The binder covers a surface of CtsR, a transcriptional regulator from Clostridia, where hydrophobic side chains from helices and strands lie among charged ones. The binder is an 88-residue minibinder, and all structures and outcomes here are computed rather than measured.

Target: MVRLSDVIEAFIKDMLNTSQDGVLELQRNELAARFRCAPSQINYVLSTRFTIERGYYIESRRGGGGCIRIMRMNVEKDDYILYLLFNAVGDSLSQACADNIIDQLSENGDINDRIAALMRSAVSDKAIEAPSADRDKIRAGIMKSMLVALLSF

Starting design, the first lead: MPLSREEREAYEAVLRILRELEASGRFDKEAVLDAIERILEHAPHLSERLVRRLRLLFRMIKYFIIRFDYREVVNYLLQIFEYHYRRR

A model of the two together, with the target as the first chain:
Amino acid sequence: MVRLSDVIEAFIKDMLNTSQDGVLELQRNELAARFRCAPSQINYVLSTRFTIERGYYIESRRGGGGCIRIMRMNVEKDDYILYLLFNAVGDSLSQACADNIIDQLSENGDINDRIAALMRSAVSDKAIEAPSADRDKIRAGIMKSMLVALLSF
Amino acid sequence: MPLSREEREAYEAVLRILRELEASGRFDKEAVLDAIERILEHAPHLSERLVRRLRLLFRMIKYFIIRFDYREVVNYLLQIFEYHYRRR
């Protein structure tokens, strides 16, 4: 039996394959209407089948009825690191978020255990001797610098 | 390996484009996209990895909202191209 999520996934992938720039713009409510499903089913497919780890970058401007944009990416080390640098780290980064980014890089094989340990140490609260109000901004700057170094090699 | 004359000239041209952009103070989407397009005219003499990164960055900027300051994009590009140029 073919599941609805699989049909929706296949439809979106097919549209991406025929797009000229590898970029697809969709209306969430039109997809829901086409497949006669709740917008939450569309959100489920997007969040589980079209992830950065699977080679997709998604942007949504509004809630469930709004426009979504999907870009197919080549998921190589440099592509993921570039995504992190310009989209994920931002101007402020908590230690927990920094550790999650480092863990993901390690799990993907983008960095080895030794580099991961160095990075965790460099962005830890103990390493950042500053008032707590400033630590997250300093951590973001350190993380960006490390990501640029990774992209240089 | 040392850069060939053509490669060195390409990196120098790219750095000139980026420094002109930095000096102009115009850190907006259109200015950055224009600069990247001009840089990509030198693609045959640039590192294949750098060209691929530029094309990805171009698509991200053109089609998606970026949460960061375009000045940071220009600074990143300057750092990367200066690094690769000086390492020869």

Q: Trial 1 makes the binder mutation R59V in helix 3. Keep or toss, binding-wise?

A: Toss; predicted binding worsens. R59 rests against target M71 and hydrogen-bonds to the backbone of target R72. The valine variant cannot be placed reliably, so its contacts are unknown.

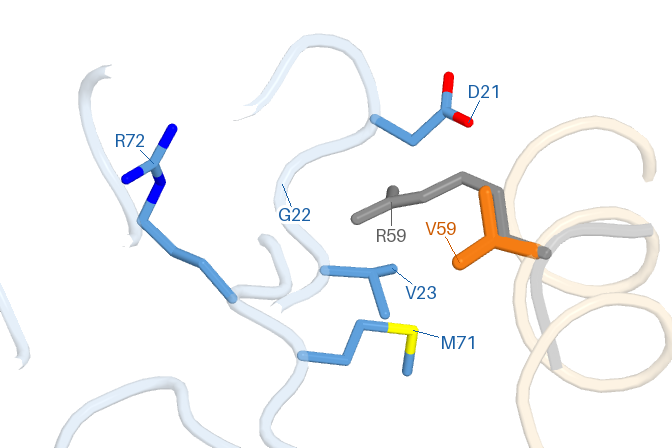
R59V, with the old side chain gray, the new one orange, and target residues including M71 and R72 blue. Here and below, any dashes link polar atoms that lie close in one sampled model; the text follows the consensus of the predictions, so the two can differ.

Q: Does Y76V, in helix 4, sacrifice binding strength?

A: No, predicted strength improves, making this the current lead. Valine keeps tyrosine's contacts with target L85, F86 and V148 but gives up L82 and L151. A compact side chain may fit this hydrophobic patch more comfortably.

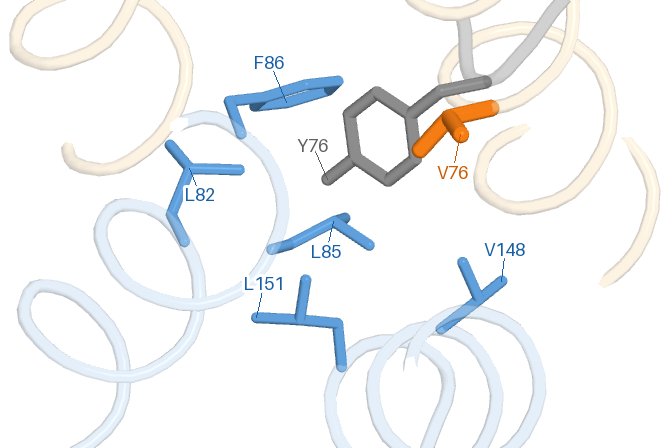
Y76V beside target L82, L85, F86, V148 and L151.

Q: Is the helix 3 pair L56F and M60W harmful or helpful?

A: Helpful, by prediction, and both are carried forward. F56 adds target M73 and L82 to leucine's contacts with M71 and D79. Where M60 meets only target M71, W60 also reaches Y57, Y83, F86 and N87. The larger rings probably fill this largely nonpolar surface better, though neither can be credited alone.

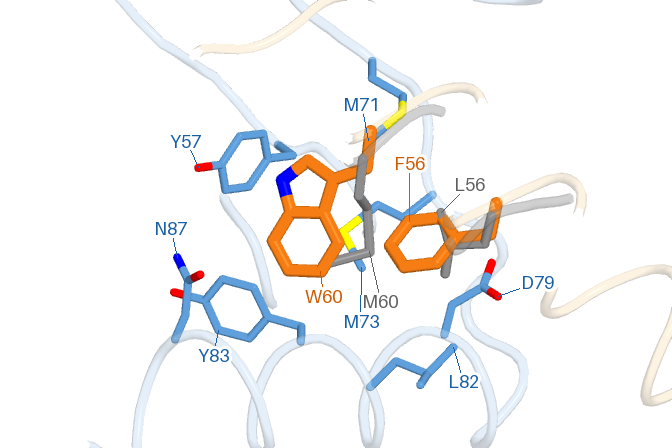
L56F and M60W among target Y57, M71, M73, L82 and Y83.

Q: Is the R53I variant, changed in helix 3, a poorer binder than the current lead?

A: No, it is predicted to be far better, and takes the lead. Isoleucine stays against target D78 and L82, losing arginine's salt bridge to D78 and its contacts with L151. Binder R49 now touches target L151 and hydrogen-bonds to the backbones of L150 and L151, so the shorter neighbour may be making room for it.

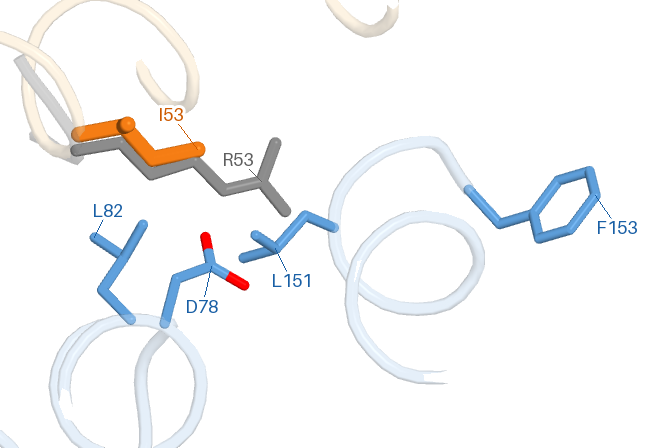
R53I near target D78, L82 and L151.

Q: Could you tell me whether R49K in helix 3, with V76M, tends to improve or spoil binding?

A: It tends to spoil modelled binding, so both are dropped. Lysine keeps the salt bridge to target D78, but loses the hydrogen bond to the L150 backbone and sits near the like charge of K77. M76 touches target L82, as tyrosine does, in addition to valine's partners. Either mutation could be responsible.

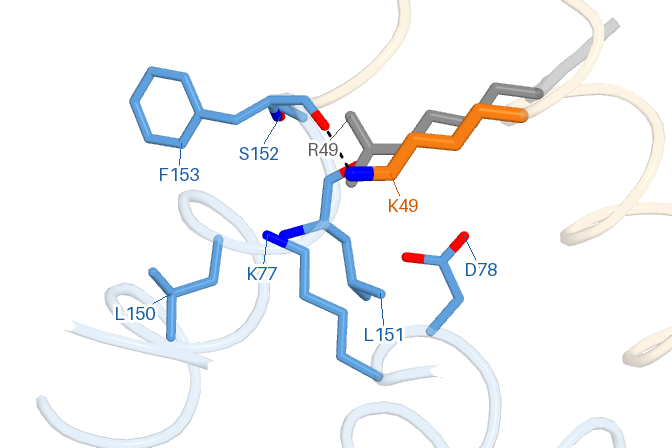
R49K near target K77, D78 and L150.

Q: Briefly, please: what is the expected effect of W60L with I80Y?

A: They are expected to diminish binding greatly, and the lead stands. L60 retains target Y57 and M71 but lets go of L82, Y83, F86 and N87. In helix 4, binder position 80 touches target L151 either way. Losing tryptophan's broad ring is the likelier cause, though this trial does not isolate it.

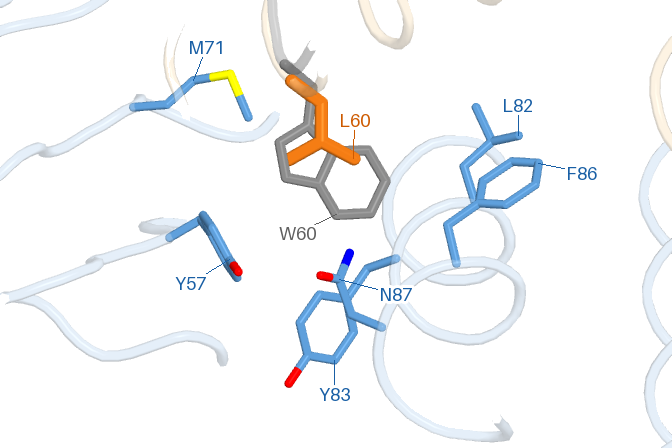
W60L among target Y57, M71, L82, Y83, F86 and N87.

Q: R59V again, now on the current lead: keep or toss?

A: Either; predicted binding is about the same, and R59 stays. Valine keeps the contact with target M71 and loses D21. Here arginine already lacks its hydrogen bond to target R72, which may be why replacing it matters less than in trial 1.

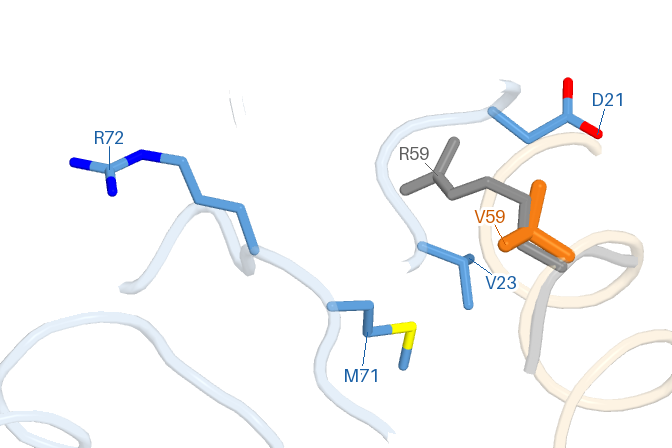
R59V near target D21, V23, M71 and R72.

Q: Do Y63G in helix 3 and I66L in the following loop sacrifice binding strength?

A: No, computed strength is roughly preserved, and the lead is unchanged. Glycine loses tyrosine's hydrogen bond to target D21 and its packing against D21 and V23, while the backbone bond to R69 survives. L66 gains a backbone hydrogen bond to target E59, where I66 has no steady partner. That gain may offset the loss, or both may be minor.

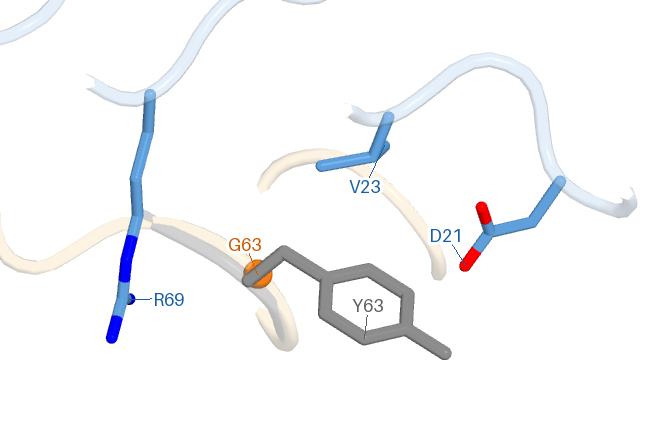
Y63G beside target D21, V23 and R69.

Q: Are the loop mutations I65Y and D69N harmful or helpful?

A: Helpful, the prediction suggests, and both join the lead. Y65 keeps isoleucine's backbone hydrogen bond to target E59 and its contacts with E59 and R61, and adds target R69. Aromatic rings often lie well against arginine. Binder position 69 has no lasting target contact before or after, but removing its charge could also contribute.

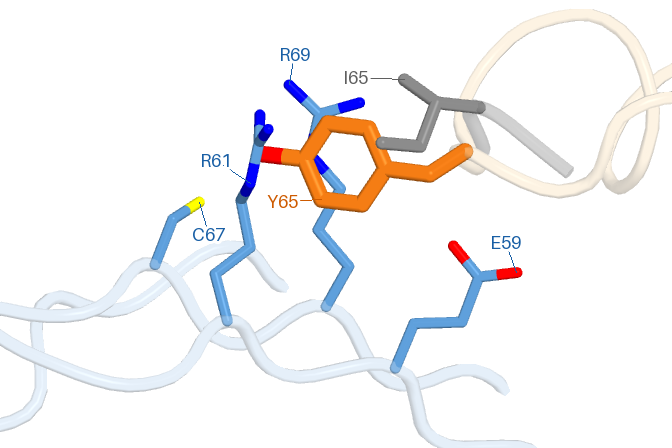
I65Y beside target E59, R61 and R69.

Q: Is the variant with R49W and the loop mutation F64R a poorer binder than the current lead?

A: Yes, far poorer by prediction, and it is discarded. W49 still touches target L151 but forfeits the D78 salt bridge and the backbone hydrogen bonds. F64 nestles among target V23, Y57, E59, R69, I70 and M71, whereas R64 meets only Y57. Both losses plausibly hurt.

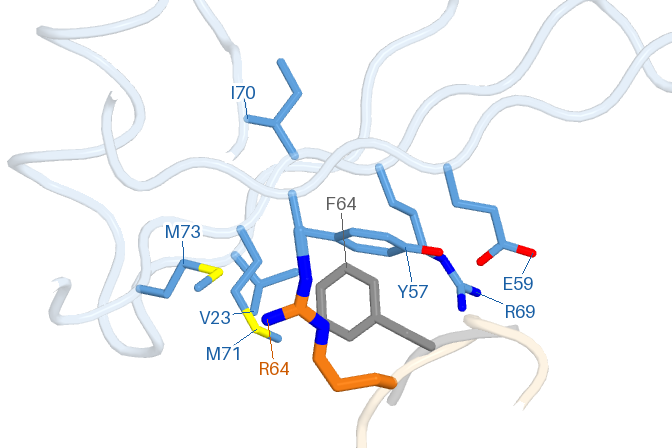
F64R among target V23, Y57, E59, R69, I70 and M71.

Q: Would you let me know whether I66L, with H84Y in helix 4, tends to improve or spoil binding?

A: It seems to do neither in the model, so the pair is left out. In this lead, either residue at binder position 66 bonds through its backbone to target E59 and touches N87. Y84 settles against target S152, which histidine only grazes, with no evident benefit.

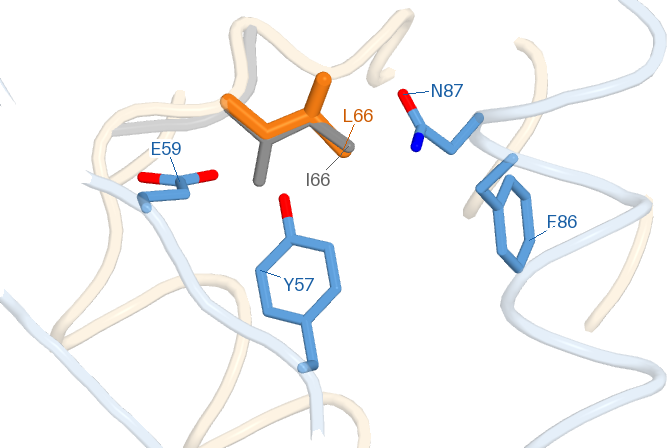
I66L near target E59 and N87.

Q: A short answer, if you would: what is the expected effect of F64V?

A: It is expected to diminish binding sharply, so F64 stays. Valine holds on to target Y57 and E59 but no longer reaches V23, R69, I70 or M71. Being hydrophobic is apparently not enough here; the site seems to need the ring's breadth.

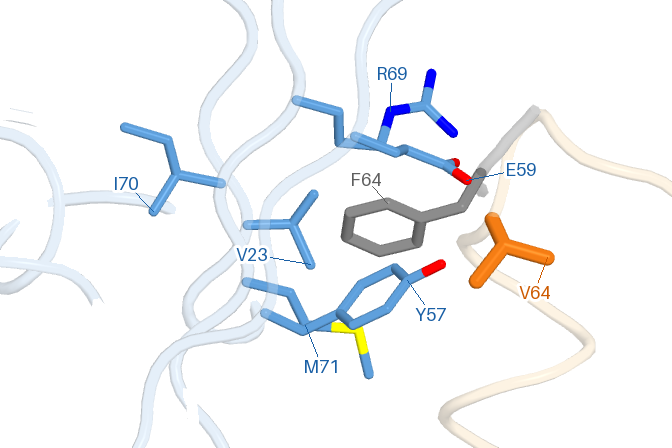
F64V among target V23, Y57, E59, R69, I70 and M71.

Q: Q79F, in helix 4: keep or toss?

A: Either; modelled binding is essentially unaffected, and Q79 remains. Both side chains lean on target V148, and the ring finds no new partner.

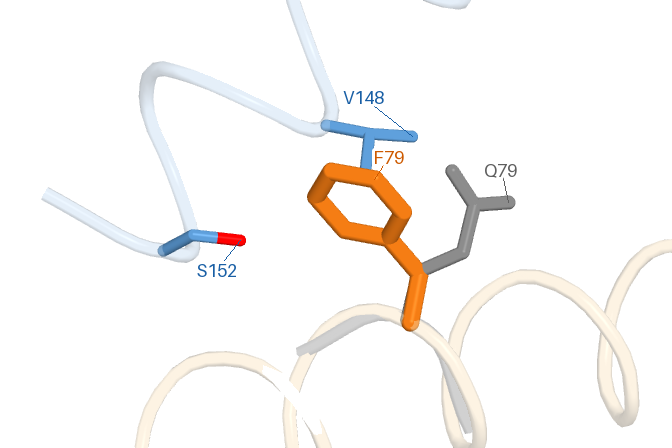
Q79F near target V148 and S152.

Q: Does I80L sacrifice binding strength?

A: No, predicted strength is about level, and I80 is retained. Both isomers lie against target L151. Binder Y83 loses touch with target F153, at no apparent cost.

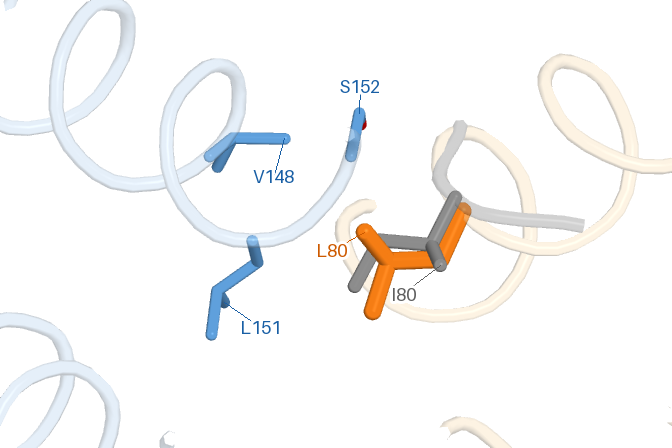
I80L near target V148, L151 and S152.

Q: Is I53H harmful or helpful?

A: Harmful, as computed, so I53 stays. Histidine keeps target D78 and L82 and adds L151, while binder R49 loses its packing against D78. Like arginine at this position, histidine is polar and reaches L151, so it may crowd R49.

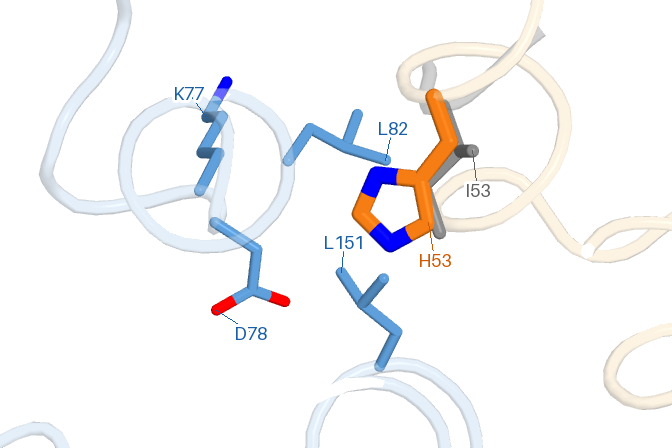
I53H near target D78, L82 and L151.

The best design overall comes from trial 9. It carries R53I, L56F, M60W, I65Y, D69N and Y76V, and is predicted to bind far better than the start, with a confidently modelled interface.

Final design: MPLSREEREAYEAVLRILRELEASGRFDKEAVLDAIERILEHAPHLSERLVRILRFLFRWIKYFYIRFNYREVVNVLLQIFEYHYRRR

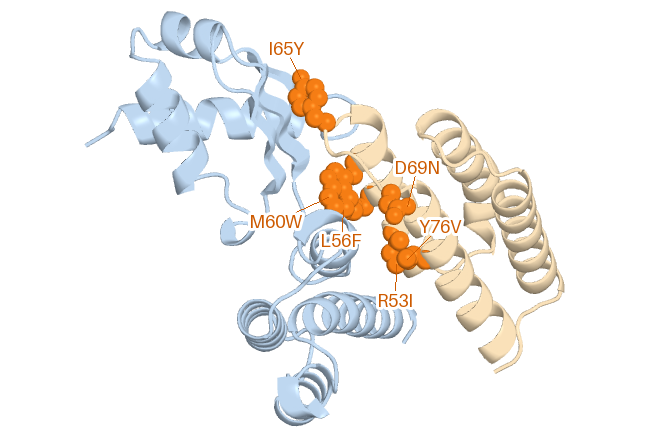
The final complex, with the target pale blue, the binder pale orange and side chains changed from the start as orange spheres.

Against this target, the predictions favor large aromatic side chains on the binder: F64 across the target's strands, and F56 with W60 over the surface around target M71 and L82. They favor arginine at binder position 49, pairing with target D78 and the C-terminal backbone, and compact hydrophobic residues at 53 and 76. Binder Y65 and N69 are favored as a pair.

Binder positions 63, 66, 79, 80 and 84 tolerate the mutations tried, while tolerance at 59 depends on the surrounding design. The predictions argue against valine at 64, arginine or histidine at 53, and tyrosine at 76. Replacing R49 or shrinking W60 also looks unfavorable, though that evidence comes only from paired mutations.